Side-chain substitutions in a minibinder against a Marchantia polymorpha protein

Target, a histone deacetylase interacting domain-containing protein from Marchantia polymorpha (possibly one domain of it): MAPSGSRSSSSCANVEVEEAVEYVQNVKDTLRLMNDEGTFQKFLKIMDGFKKGQLDITDVIVRVKSIFSHYPHLILGFRRFLPESTQFLISVAAAPAA

Starting binder, 94 residues: EKEKEKEKEKELEENEEEMERMAKRYAKKYIKKLLEALAAKGKKGLSEEEIKKLLRKVLRAFRKFYKLFIVAQNYDDEELAEILEILKRKEEKQ

The site was mostly helical. The binder's second helix lay against a hydrophobic patch that included target M47, F50, F78 and F81. Its third helix followed target V17, V21 and V24, which were flanked by charged residues, and its first helix reached target D56, I57 and S85. All structures and binding outcomes here came from computational prediction, and none was measured experimentally. Each candidate was made from and compared with the working design, the best one up to that point.

The first candidate, F65E with Y75D, was predicted to destabilize the complex severely, and no reliable pose emerged. Binder F65 had sat among target M47, F50, V60, F78 and L82, while the backbone of loop residue Y75 had hydrogen-bonded to target K28. Burying a carboxylate in that oily patch was a likely cause, though neither substitution was tested alone. Both were dropped.

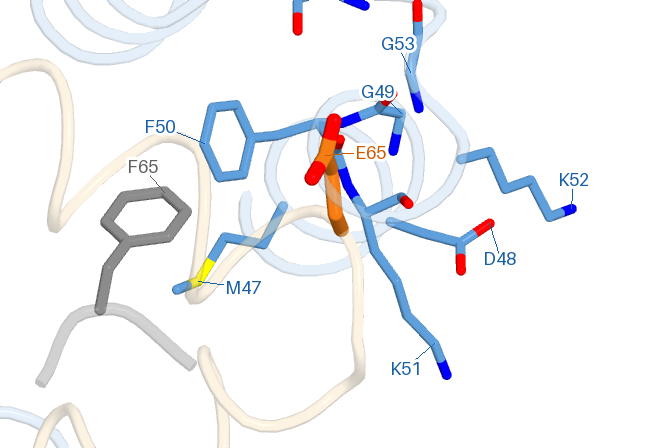
F65E laid onto the earlier pose near target M47, F50 and K51, with the old side chain gray, the new one orange and target residues blue. Throughout, dashed lines are the polar contacts of just the one model drawn; only those that persist from model to model count as bonds in the text.

L80V, in the third helix, was predicted to be strongly destabilizing and was discarded. Binder L80 had rested on target V21, V24, Q25 and K28, whereas the valine variant could not be placed with confidence. Valine's branching next to the backbone may have suited this helical position poorly.

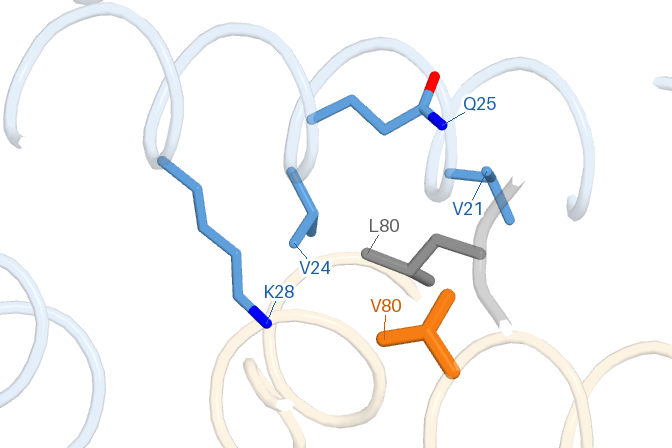
L80V laid onto the earlier pose, with target V21, V24, Q25 and K28.

F65L was predicted to stabilize the complex. The leucine kept target M47, F50 and F78, gave up V60 and L82, and reached F81. Elsewhere, binder K57 gained a salt bridge to target E84. A smaller side chain that was still hydrophobic apparently fitted the patch better, and this became the working design.

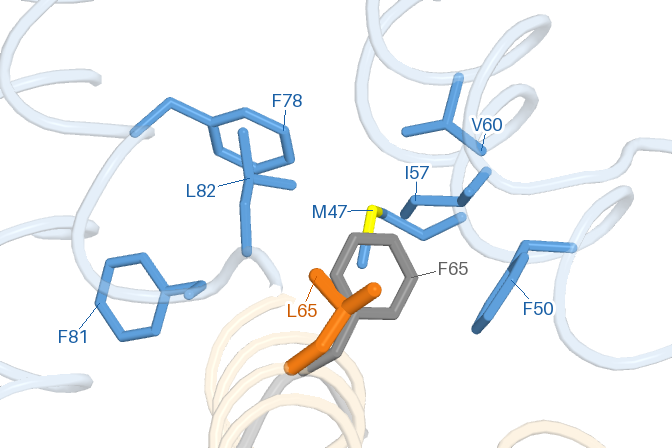
F65L among target M47, F50, F78 and F81.

Pairing K33F with L68I destabilized the predicted complex. Binder K33 lost its salt bridge to target D56, and the phenylalanine found no lasting partner. Binder I68 touched the same target residues as the leucine had: A20, Y23, F43, F78 and F81. The lost charge pair was thus the more visible suspect, though not an isolated one. Neither substitution was kept.

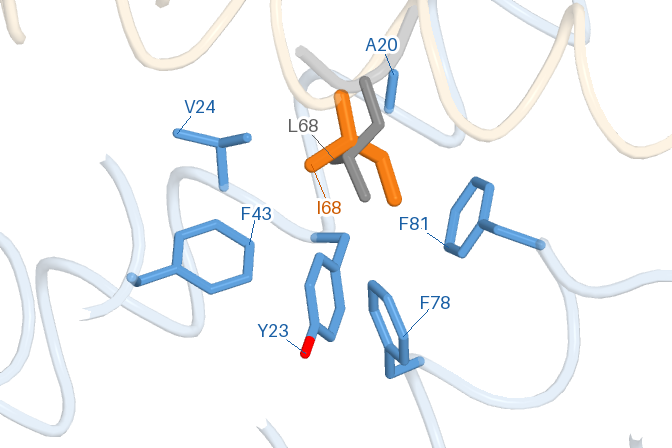
L68I beside target A20, Y23, F43, F78 and F81.

L80H with A81Q left predicted stability about the same, and the working design stayed. Binder position 80 lost its packing on target V21, V24, Q25 and K28, and position 81 no longer grazed Q25. New first-helix contacts, including binder M22 on target F50, may have compensated. The contacts did not explain why histidine was tolerated here when valine was not.

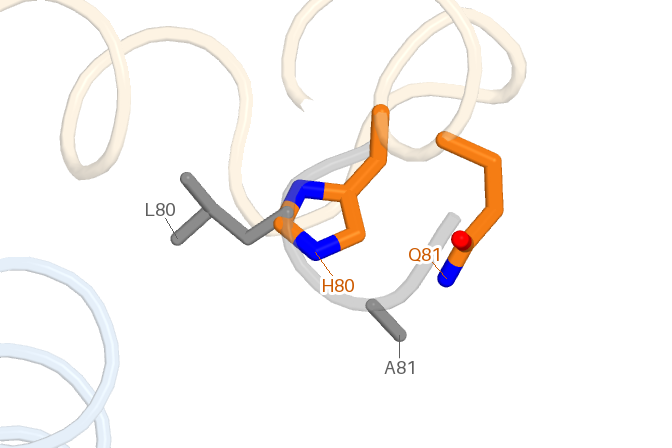
L80H and A81Q, with the old binder laid onto the new pose and no target residue near enough to draw.

For Y30F with F69Q, the prediction was essentially unchanged. Without its hydroxyl, binder position 30 lost a hydrogen bond to target S85. It also left P83 but kept I57 and T86. Binder Q69 retained target M47 and K51 and let go of D48. Neither the hydroxyl nor the ring at 69 seemed essential, but the pair was not adopted.

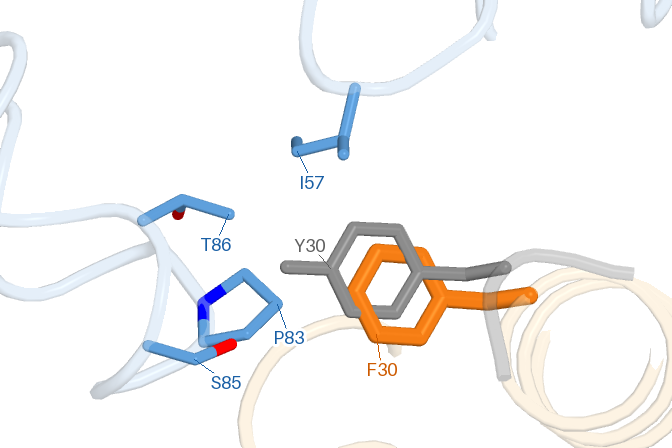
Y30F with target I57, P83, S85 and T86.

A81K made no appreciable difference to predicted stability and was set aside. Like the alanine, the lysine only brushed target Q25, so its charge had no evident partner.

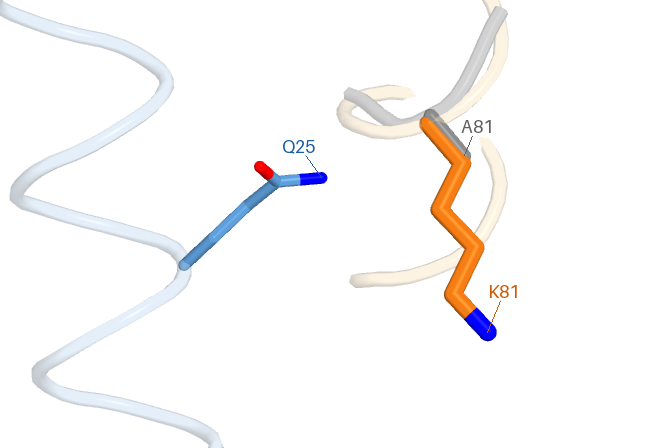
A81K beside target Q25.

The candidate carrying E18L and I83E was predicted to destabilize the complex and was dropped. Binder position 18 lost a marginal contact with target K51. Binder I83 had lain at the edge of target V17 and V21, and the glutamate pressed against V21. Placing a charge on that nonpolar surface may have outweighed the closer contact.

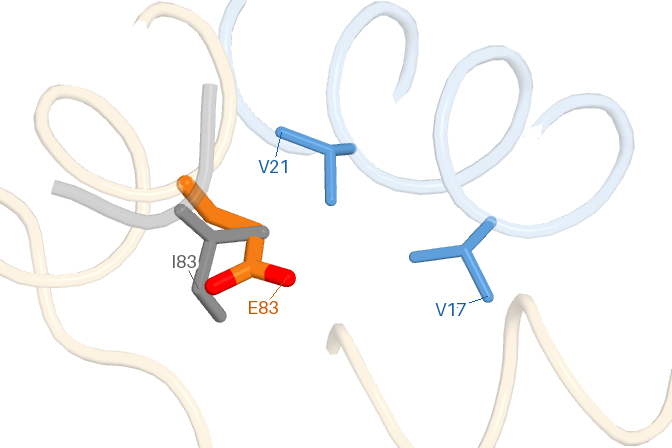
I83E near target V17 and V21.

Together, Y30F, A61S and F69L were predicted to stabilize the complex. Binder F30 lost the hydrogen bond to target S85 but packed against I57, P83, S85, T86 and now L89. Binder S61 kept alanine's contacts with target L82 and P83 and added a hydrogen bond to the L82 backbone. Binder L69 traded target D48 for F50 while holding M47 and K51. Binder L34 and L38 also reached target F88. Broader packing and the new hydrogen bond may both have helped, and all three substitutions were carried forward.

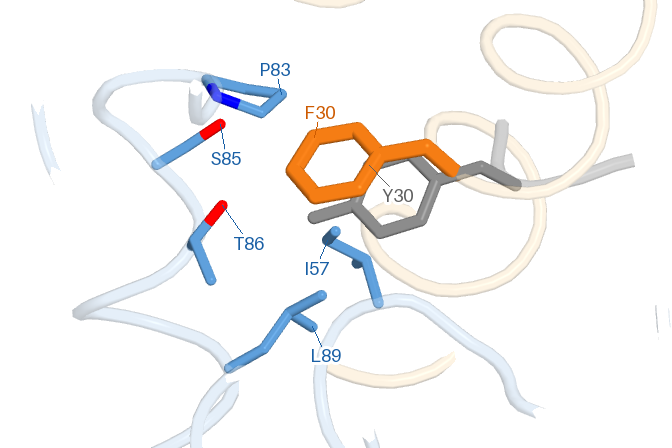
Y30F with target I57, P83, S85, T86 and L89.

A large predicted destabilization followed E16R with L65M, so both were rejected. Binder position 16 lost only a faint contact with target A13. Binder M65 kept leucine's partners, target F50, F78 and F81, and added M47, while binder F30 lost target I57. Methionine's flexibility may have carried a cost, but the contacts did not account for so large a drop.

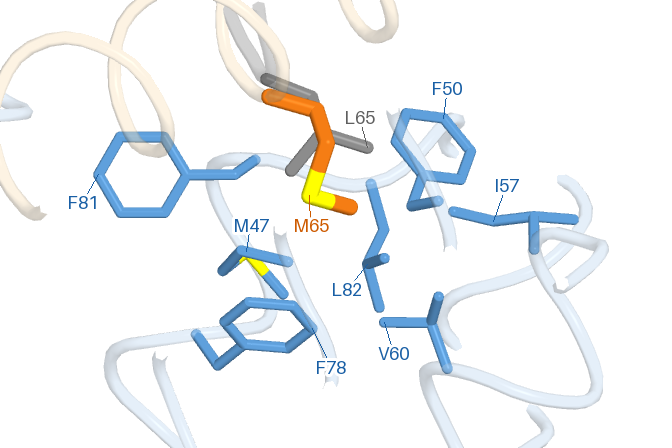
L65M among target M47, F50, F78 and F81.

K8L with K88R gave a complex predicted to be more stable. Binder K8 had made no consistent contact, whereas the leucine settled on target V17. Binder K88 had formed a salt bridge with target E22, and the arginine's broader charged group paired with both E18 and E22. Each substitution matched the local chemistry, and both entered the working design.

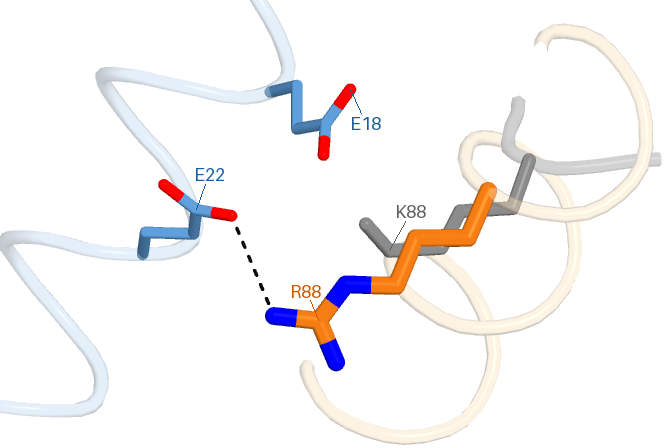
K88R with target E18 and E22.

L68V with E91R was predicted to stabilize the complex further. Binder V68 kept target A20 and F81 but no longer reached Y23 or F78. Binder E91 had sat close to the like-charged target E18, and arginine turned that repulsion into a salt bridge. The charge reversal was the more obvious explanation, although the valine's share was unknown. Both were kept.

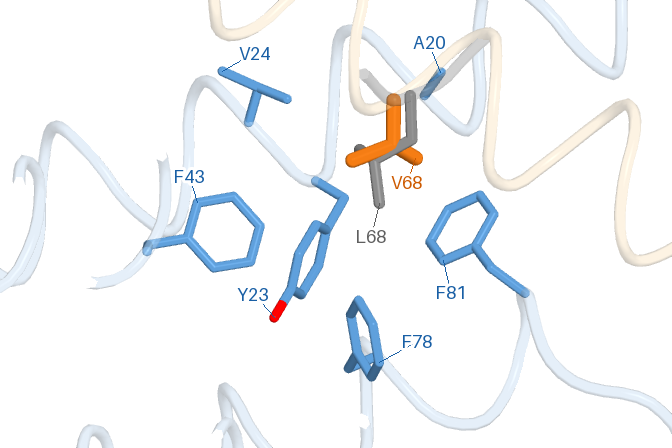
L68V near target A20, Y23, F78 and F81.

With E9L, predicted stability hardly moved. The leucine touched target V17, where the glutamate had had no regular partner. Binder L8 already lay on that valine, so more coverage perhaps added little. The substitution was not retained.

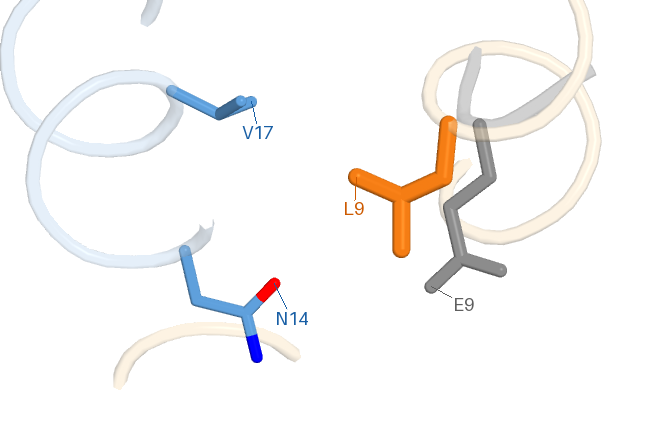
E9L near target N14 and V17.

V71I sharply destabilized the modelled complex and was discarded. Binder V71 had nestled against target V21 and V24, but the isoleucine held no stable contact. The binder shifted, pulling its L8 off target V17 and its F30 off target P83. The position probably had no room for an extra carbon.

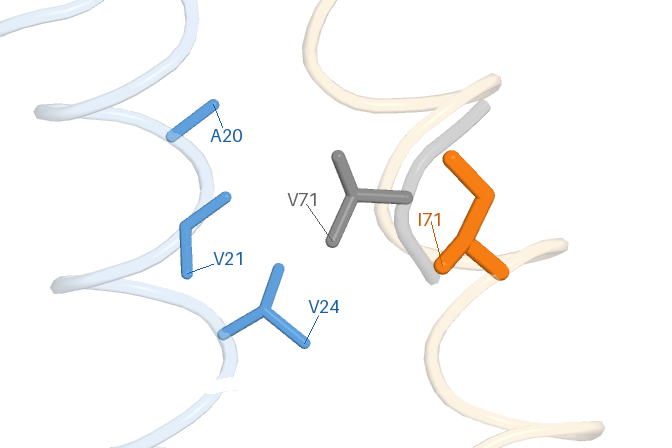
V71I with target A20, V21 and V24.

A81K, tried on the newer working design, was predicted to destabilize the complex greatly and was again left out. The lysine still only skimmed target Q25, yet the pose moved: binder L8 lost target V17, and binder F30 lost target P83 and S85. The local contacts offered no explanation. A substitution that had been neutral in one background was costly in another.

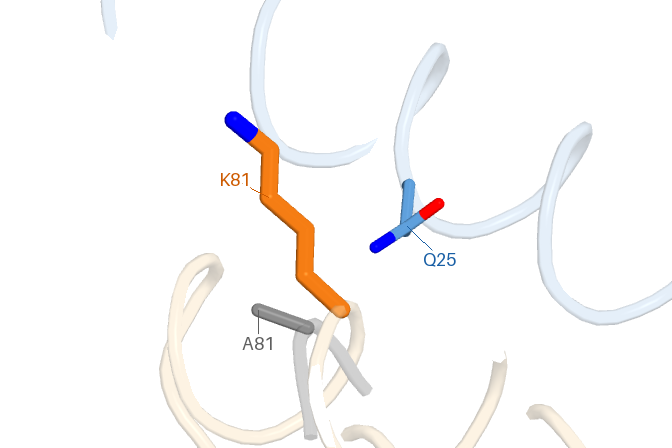
A81K next to target Q25.

E11L with Y26L was roughly neutral in the prediction and was not taken up. Binder position 11 stayed clear of the target. Binder Y26 had hydrogen-bonded to the backbones of target F50 and L55 and packed on F50, G53 and D56, while the leucine kept only the F50 packing. Gains elsewhere, such as binder V68 on target M47 and binder A72 on target F40, may have offset the loss.

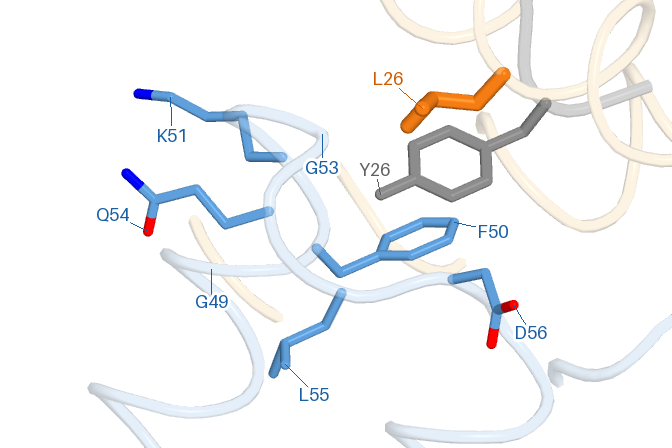
Y26L near target F50, G53, L55 and D56.

L8I was predicted to destabilize the complex, so the leucine stayed. The isoleucine failed to hold target V17, and binder K64 lost its hydrogen bond to the backbone of target R80. With the two side chains equal in size, the position of the branch probably mattered.

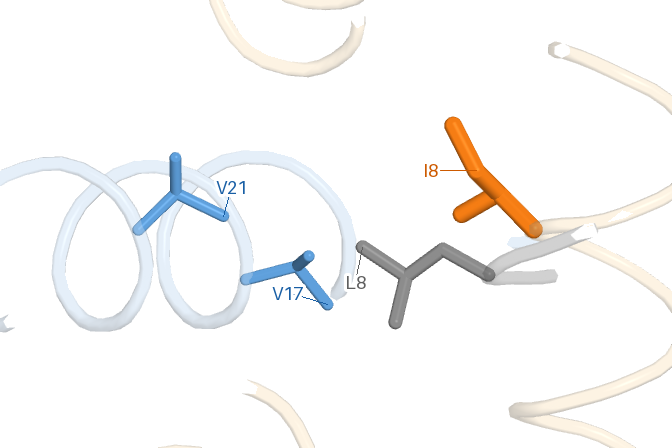
L8I near target V17 and V21.

Combining L34K and Q73K lowered predicted stability, and neither was kept. Binder L34 had packed on target S85 and F88, and the lysine kept neither contact. Binder K73 remained at the fringe of target L44 and D48, with no salt bridge. Binder Y26 also lost its hydrogen bonds to the target backbone. Removing the nonpolar partner of target F88 was a plausible contributor.

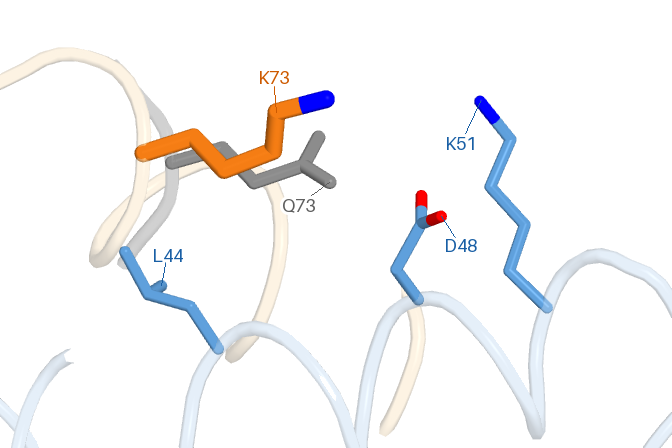
Q73K near target L44, D48 and K51.

The best design overall carried K8L, Y30F, A61S, F65L, L68V, F69L, K88R and E91R. It had a confidently modelled interface and was predicted to form a far more stable complex than the starting binder.

Final binder: EKEKEKELEKELEENEEEMERMAKRYAKKFIKKLLEALAAKGKKGLSEEEIKKLLRKVLRSFRKLYKVLIVAQNYDDEELAEILEILRRKREKQ

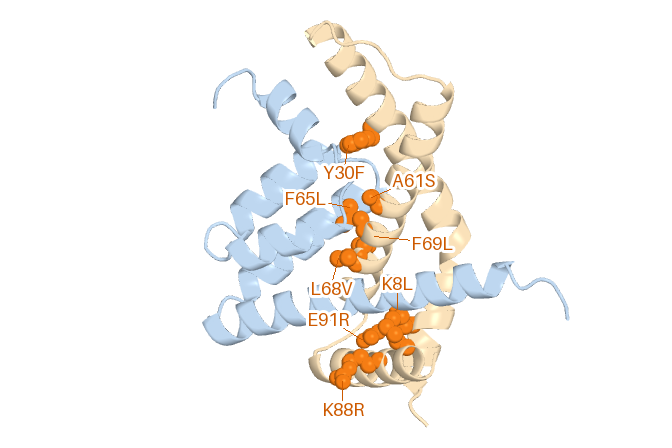
The final complex, with the target pale blue, the binder pale orange and side chains that differ from the start as orange spheres.

The predictions favored a well-fitted hydrophobic center. Binder L65 and L69, with F62 and V68 alongside, covered target M47, F50, F78 and F81, and leucine outperformed phenylalanine at 65. Along target V17, V21 and V24, shape mattered as well as hydrophobicity: leucine was preferred to isoleucine at binder position 8, valine to isoleucine at 71, and leucine to valine at 80. On the other flank, the favored design placed an aromatic ring at binder position 30 against target I57 and P83, leucine at 34 against target F88, and a small hydrogen-bonding serine at 61 by the target L82 backbone.

At the rim, the predictions favored opposite charges, with binder K33 facing target D56 and binder R91 facing target E18. Arginine at binder position 88 also came with a gain, though its salt bridges did not persist in the final model. They disfavored candidates that put charge against nonpolar surface, as at binder positions 34, 65 and 83, although each of those carried a second substitution. Methionine at 65, also tested in a pair, and lysine at 81 in the later background fared badly too, and an added contact did not by itself mean a more stable predicted complex.